Reshaping a minibinder against a dromaiocalcin-1-like protein

The target, a dromaiocalcin-1-like protein from Characoidei: MVHSPQLVLVQKNMTWEEALNYCRDTYTDLASLTSYEENALAVRKSTAAEVSHVWIGLHFVVRYWIWVDGHALEYKAWSGDEDPKCPARNLRCGALETDTNTWTHRDCGEKLNFLCYKK

The starting binder, 73 residues long: DEDEEVDELLDALLDAAAEDARSGKFDYLSWIRAFERVFGSDVDDDDDDEEKLEAKLLRFLRALRALERARNQ

This is the structural model for those sequences.
């Protein structure tokens, strides 16, 4: 049996930072999707709630997109062929787009539903 | 030698974050911004330095999260 963190969809509209703080206070962290299987599970949960975009733990720091919890960003599901280059200062947060099963970068101040995980 | 200097700067940042976590509100994103200020120079853009910096960023992120978790215990 594979021991995976449990994904939790929080249907509250929060900025990326507010979502991060909520997940860290209530659960464990804002979700990192480090495999195809985890990405697919996240899409299933979000689609069932009819939510088109949800915050996940993607953030741009210096020159890199990272998972805010420190997991390596090896598995990638960006909507383009590669990581978004040179994102504008306010567009440095990542969300899951449920219609396409991909990640997009968005304005960190946008209020969206979000995925946490809990151990 | 150059890695040693970078490691010393990283350790100094983590020491400051640990003190912050003990003495007041811990703002995780403010420490990520501090990393950007210290290590965001264009000098570190060549391919070899880029891989080393990403690894140090990941180490930094993991350490910050550990400090935050310990504070909440």
């Amino acid at each position: 049996m594979v021991h995976s963190p449990q994904l939790v969809l929080v249907q509250k509209n929060m900025t990326w930072e507010e979502a991060l703080n909520y997940c860290r206070d209530t659960y464990t962290d804002l979700a990192s999707l480090t495999s195809y299987e985890e990405n697919a599970l996240a899409v299933r949960k979000s689609t069932a709630a009819e939510v088109s975009h949800v915050w996940i733990g993607l953030h741009f720091v210096v020159r890199y997109w990272i998972w805010v919890d420190g997991h390596a960003l090896e598995y990638k599901a960006w909507s383009g062929d590669e990581d978004p280059k040179c994102p504008a200062r306010n567009l440095r947060c990542g969300a899951l787009e449920t219609d396409t099963n991909t990640w997009t970068h968005r304005d960190c101040g946008e209020k969206l539903n979000f995925l946490c995980y809990k151990k | 030698d150059e890695d040693e200097e970078v490691d010393e700067l990283l350790d100094a940042l983590l020491d400051a974050a640990a003190e912050d976590a003990r003495s007041g509100k811990f703002d995780y994103l403010s420490w990520i911004r501090a990393f950007e200020r210290v290590f965001g120079s264009d000098v570190d853009d060549d391919d070899d330095d880029e891989e080393k910096l990403e690894a140090k960023l990941l180490r930094f992120l993991r350490a910050l999260r550990a400090l935050e978790r310990a504070r909440n215990q």

The site combines a target helix bearing Trp16, Glu17, Leu20 and Arg24 with strands and loops running from His59 to Ala72. The binder meets it mainly with its second and third helices. Nothing here is measured in a lab: the structures are predicted, and each effect is judged by a model's scoring of the interface.

Every substitution is in the binder, and the partners it touches belong to the target. Each variant is built on, and compared with, the incumbent, the best design so far.

1. Q: What comes of Asp45 to Gln, Glu50 to Met and Glu54 to Met? Asp45 forms a salt bridge with the target's Arg63, while both glutamates lie against Tyr64. A: The variant is expected to be a weaker binder. The methionines keep the Tyr64 contacts and Met54 adds Ile66, but the salt bridge goes, which may contribute.

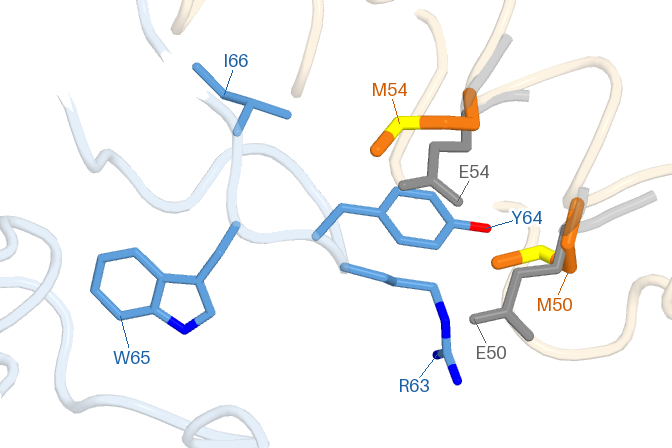
Glu50 to Met and Glu54 to Met near Tyr64 and Ile66, with old side chains gray, new ones orange and target residues blue. Throughout, dashed lines are the polar contacts of just the one model drawn; a bond that most other predictions lack is treated as absent in the text.

2. Q: How about Leu57 to Ile, Arg65 to Lys and Glu68 to Gln? Leu57 touches Val61, Tyr64 and Ile66; Arg65 pairs with the target's Asp29, and Glu68 with Arg24. A: The set is predicted to be neutral, so the incumbent stays. Ile57 trades Ile66 for Val62, Lys65 keeps the salt bridge, and Gln68 hydrogen-bonds to Asn21 and Arg24. Gains and losses may cancel.

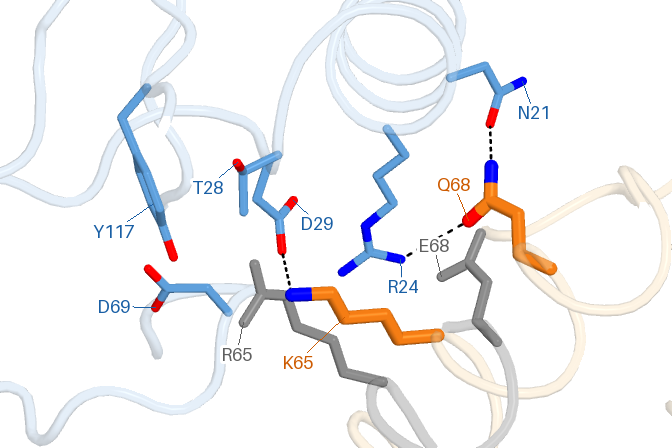
Arg65 to Lys and Glu68 to Gln near Asn21, Arg24 and Asp29.

3. Q: What about Asp44 to Lys, Leu53 to Tyr and Glu54 to Asp? Asp44 grazes Arg63, and the other two rest on Tyr64. A: Binding is far less likely, by the model, which cannot place the binder reliably. Charge repulsion or crowding around Tyr64 could be responsible.

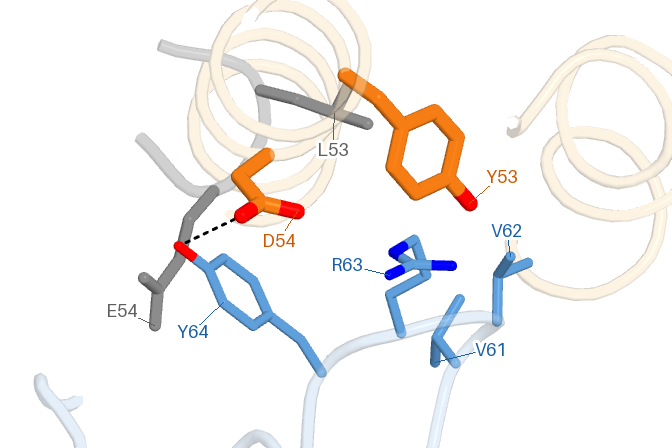
Leu53 to Tyr and Glu54 to Asp near Tyr64.

4. Q: What does Tyr28 to Phe do? This second-helix tyrosine leans on Arg24 and Val68 and hydrogen-bonds to Val68's backbone. A: It is predicted to improve binding greatly and becomes the incumbent. The ring keeps both partners without the hydrogen bond. Perhaps burying the hydroxyl costs more than that bond repays.

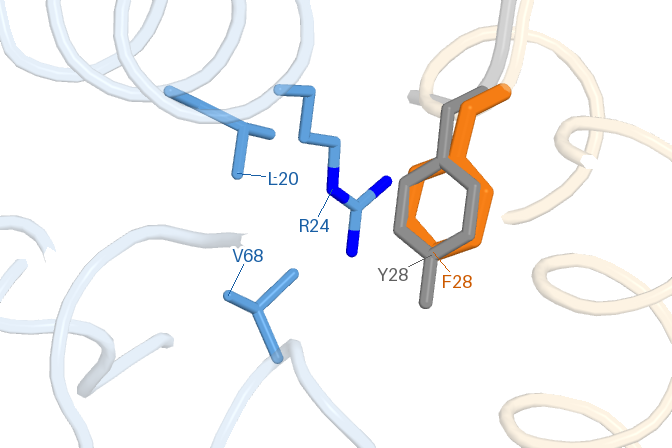
Tyr28 to Phe beside Leu20, Arg24 and Val68.

5. Q: And Val43 to Glu, Asp47 to Pro and Glu54 to His? Only Glu54 has a steady partner, Tyr64. A: The score is about level, and the incumbent remains. His54 still meets Tyr64 and the others still lack partners, so the interface changes little.

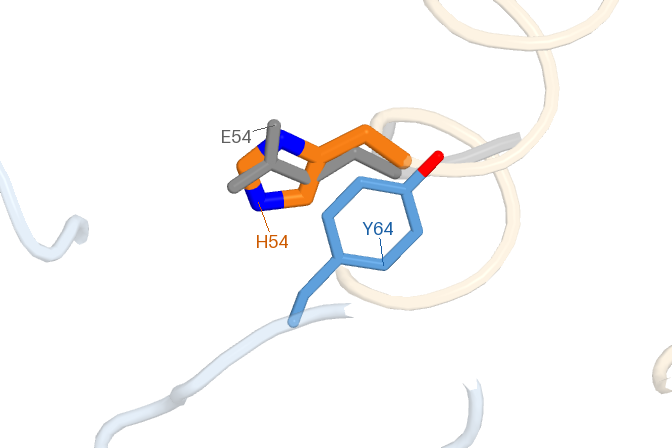
Glu54 to His beside Tyr64.

6. Q: What happens with Ile32 to Trp, where the second helix meets the target's Val61? A: The substitution is predicted to be strongly deleterious, and no trustworthy pose emerges. The indole is probably too large for the space.

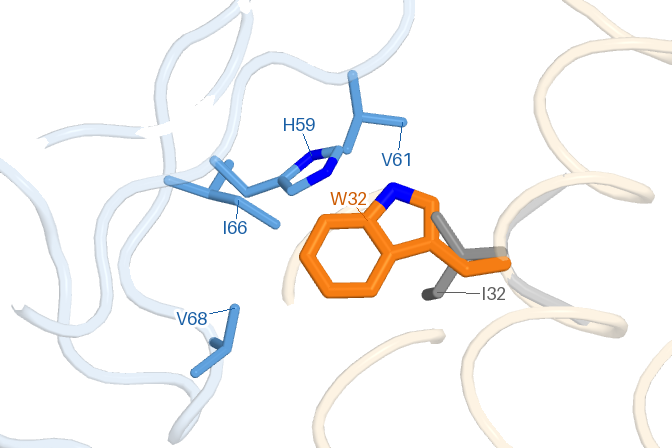
Ile32 to Trp among His59, Val61, Ile66 and Val68.

7. Q: How does Glu36 to Pro fare? Glu36 touches Val61 and Val62 and hydrogen-bonds to the latter's backbone. A: It is far inferior by the score. Proline keeps only the packing against Val62. It loses the hydrogen bond and may also distort the helix.

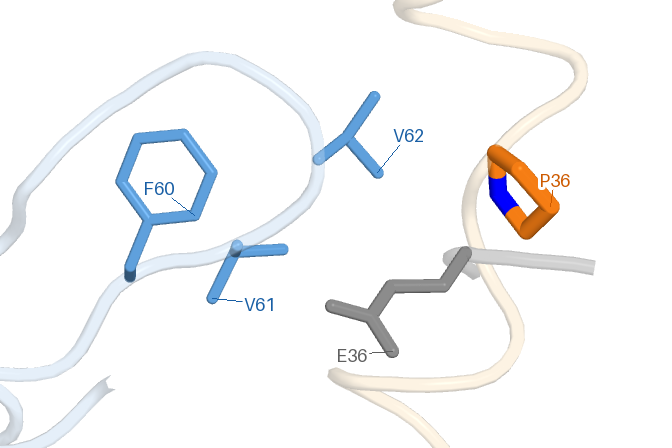
Glu36 to Pro near Val61 and Val62.

8. Q: What follows from Phe28 to Asn, replacing the ring against Arg24 and Val68? A: A much weaker binder is expected. Asparagine only brushes Arg24, and seems too small and polar to cover this patch.

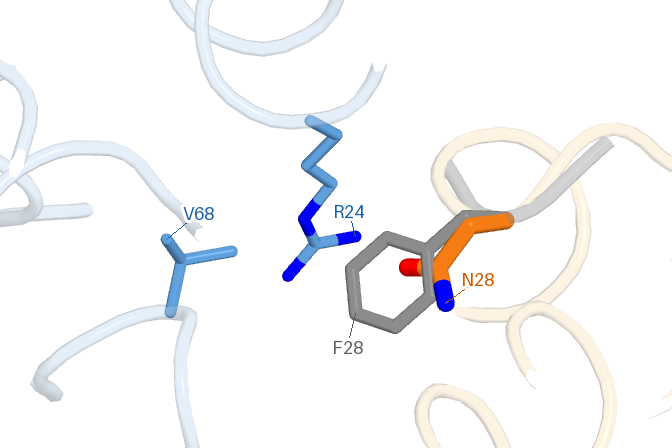
Phe28 to Asn near Arg24 and Val68.

9. Q: What of Phe39 to Asp, Leu57 to Ile and Arg65 to Ile? Phe39 skims Val62, and Leu57 touches Val61, Tyr64 and Ile66. Arg65 lies along Arg24 and bonds to the target's Asp29 and Thr28 backbone. A: Together they are predicted to impair binding severely. Asp39 has no steady partner, Ile57 swaps Ile66 for Val62, and Ile65 touches only Asp69. Losing arginine's polar links is a plausible cause, though it is not isolated here.

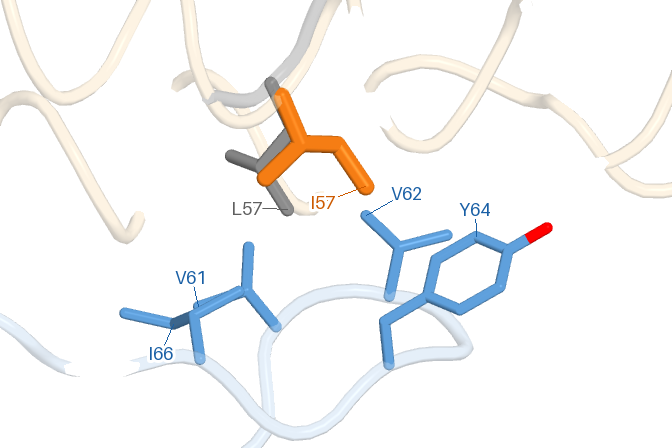
Leu57 to Ile among Val61, Val62, Tyr64 and Ile66.

10. Q: What does Arg65 to Lys do alone, given those contacts with the target's Arg24, Thr28 and Asp29? A: The variant is less likely to bind, by the model. Lysine keeps the Asp29 salt bridge but leaves Arg24 and Thr28 for Asp69. Arginine's broad tip apparently offers more than charge, although lysine is tolerated in variant 2's different setting.

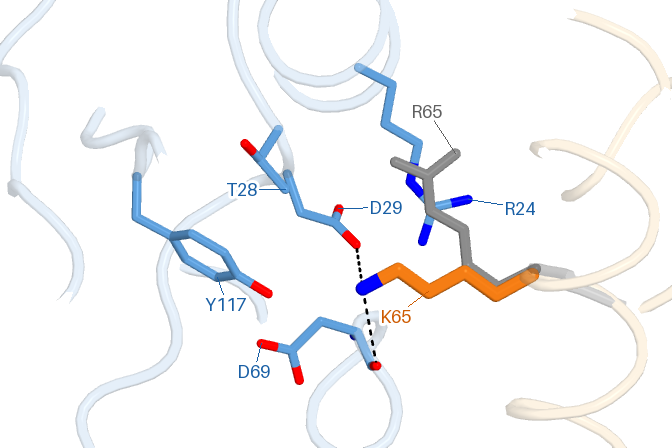
Arg65 to Lys near Arg24, Thr28, Asp29 and Asp69.

11. Q: How do Leu29 to Met, Glu36 to Asp and Asp42 to Val work out? Leu29 touches Trp16, Glu17 and Leu20; Glu36 engages Val61 and Val62; Asp42's backbone bonds to Arg63. A: The trio is predicted to be beneficial and becomes the incumbent. Met29 additionally reaches His59, Asp36 sheds its packing but keeps the Val62 hydrogen bond, and Val42 retains the backbone link. The binder's Arg33 switches from His59 to a salt bridge with Glu17. Methionine's reach may help, but no substitution can be credited alone.

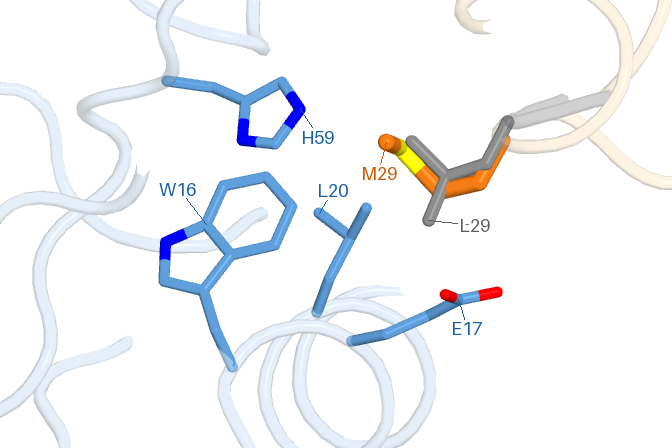
Leu29 to Met among Trp16, Glu17, Leu20 and His59.

12. Q: What about Asp27 to Gln, Phe28 to Ile and Phe35 to Val? Asp27 sits near the like-charged Glu17, Phe28 covers Leu20, Arg24 and Val68, and Phe35 meets Val62. A: This variant is inferior by the score. The charge clash disappears, but Ile28 and Val35 make only glancing contact. Lost aromatic packing probably outweighs any relief.

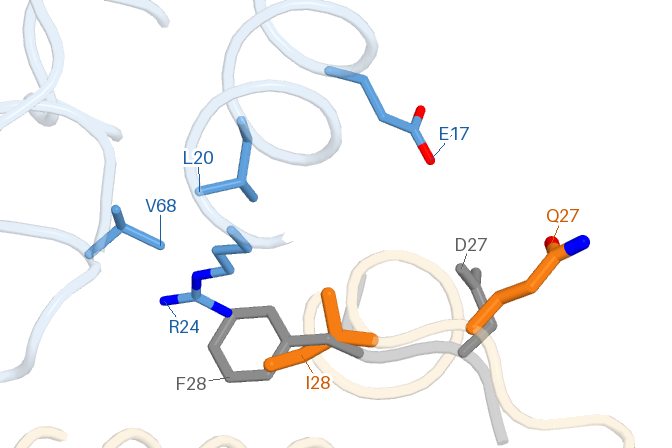
Phe28 to Ile and Asp27 to Gln near Glu17, Leu20, Arg24 and Val68.

13. Q: What is the effect of Glu50 to Asn? Glu50 rests on Tyr64 and hydrogen-bonds to it through its own backbone. A: The prediction is neutral, and the incumbent is kept. Asn50 has no steady partner, suggesting that those contacts are dispensable.

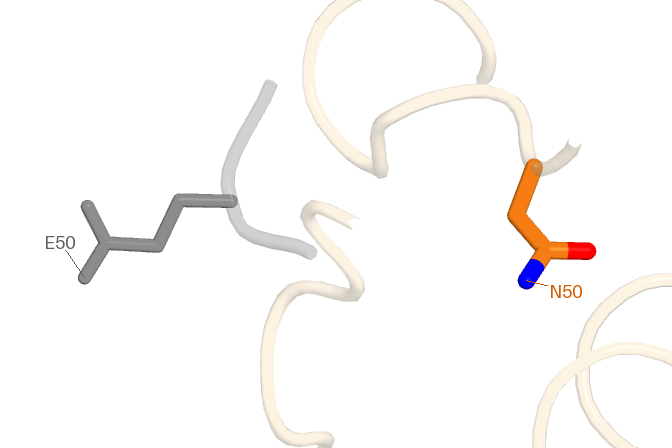
Glu50 to Asn, with the old binder laid onto the new pose and no target residue close enough to draw.

14. Q: What comes of Phe39 to Arg, Glu54 to Lys and Glu68 to Arg? Phe39 grazes Val62 and Arg63, Glu54 touches Tyr64, and Glu68 pairs with Arg24. A: The model makes binding much less likely. Arg39 meets Val62 and Lys54 stays on Tyr64. Arg68 gains a salt bridge with Asp25 but puts like charge beside Arg24, and the binder's Phe28 loses Val68. Added positive charge near the target's arginines may be to blame.

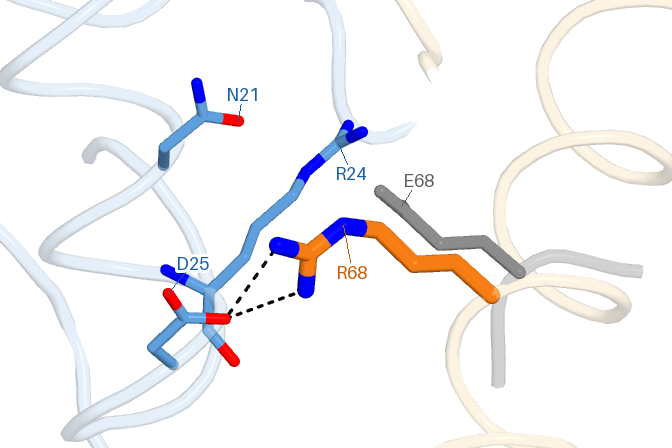
Glu68 to Arg near Asn21, Arg24 and Asp25.

15. Q: How does Leu61 to Phe play out, where the third helix touches Ile66? A: It is predicted to impair binding sharply. The ring reaches Val61 and Val68 as well as Ile66, so the contacts do not explain the drop. Crowding is one possibility.

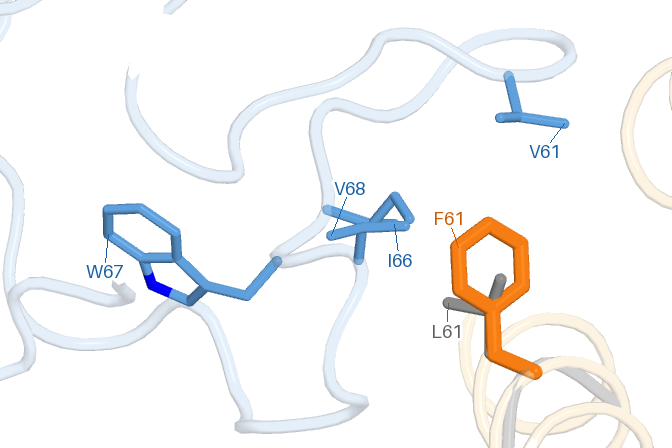
Leu61 to Phe among the target's Val61, Ile66 and Val68.

16. Q: And Asp48 to Ala, at a third-helix position with no steady partner? A: Predicted binding is essentially unchanged, and the incumbent stands. Alanine also lacks a partner, as fits a position outside the interface.

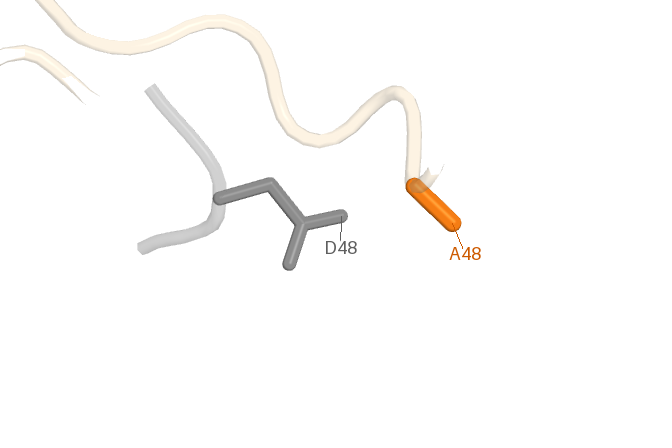
Asp48 to Ala, with the old binder laid onto the new pose and no target residue close enough to draw.

17. Q: What does Leu58 to Met bring? Leu58 lightly touches Ile66, Gly70 and His71. A: It is predicted to be neutral and is not carried forward. Methionine settles against Ile66 and Gly70, but closer packing here appears to add little.

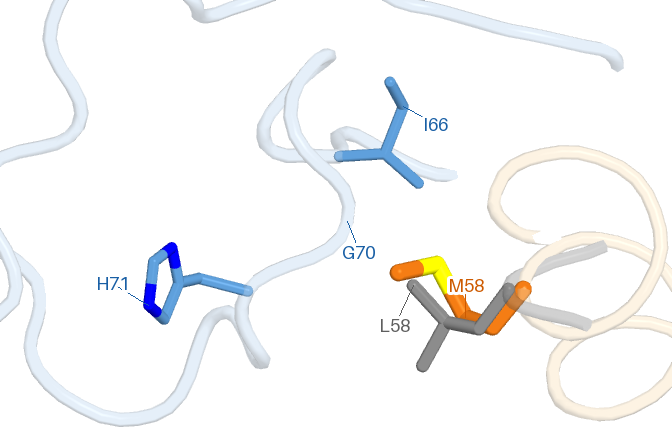
Leu58 to Met near Ile66, Gly70 and His71.

18. Q: What happens with Phe28 to Asp, at the ring covering Leu20, Arg24 and Val68? A: The variant is expected to bind more weakly. Asp28 forms a salt bridge with Arg24, but the packing vanishes, as do the binder's Glu68 link to Arg24 and Arg65 link to Thr28. An ion pair seems a poor replacement for the ring.

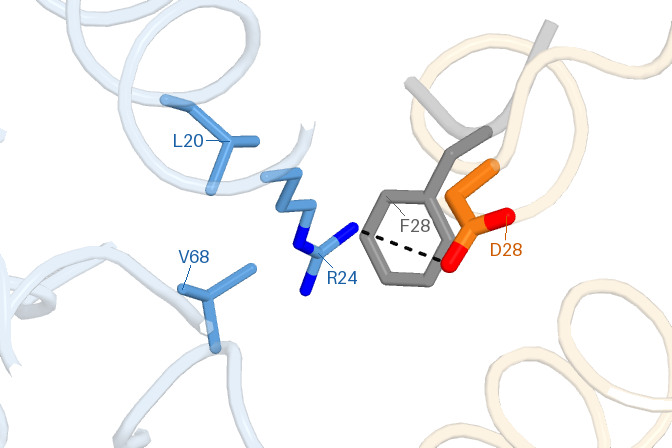
Phe28 to Asp near Leu20, Arg24 and Val68.

The best design is variant 11, which carries Tyr28 to Phe, Leu29 to Met, Glu36 to Asp and Asp42 to Val. It is far superior to the start by the score, with a confidently predicted interface.

Its sequence: DEDEEVDELLDALLDAAAEDARSGKFDFMSWIRAFDRVFGSVVDDDDDDEEKLEAKLLRFLRALRALERARNQ

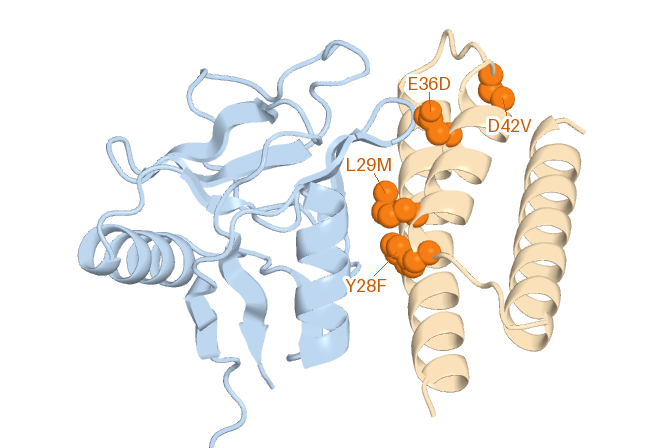
The final complex, with the target pale blue, the binder pale orange and side chains that differ from the start as orange spheres.

So what does this target want? The predictions favor phenylalanine at binder position 28, over the target's Leu20, Arg24 and Val68, ahead of tyrosine or small polar residues. They favor moderate aliphatic side chains at binder positions 32 and 61, facing the target's Val61 and Ile66, where larger aromatics fare badly. The best design also has the binder's Met29 against Trp16 and His59, and Leu53 and Leu57 against Tyr64, though none is tested alone.

Around this packing, the model prefers arginine at binder position 65, linking to the target's Thr28 and Asp29. It accepts an acid at 36 that hydrogen-bonds to Val62's backbone, but proline there is best avoided. Added positive charge near the target's Arg24 and Arg63 looks risky, on evidence from combined substitutions only. Binder positions 43, 47, 48, 50 and 58 appear to leave room for change.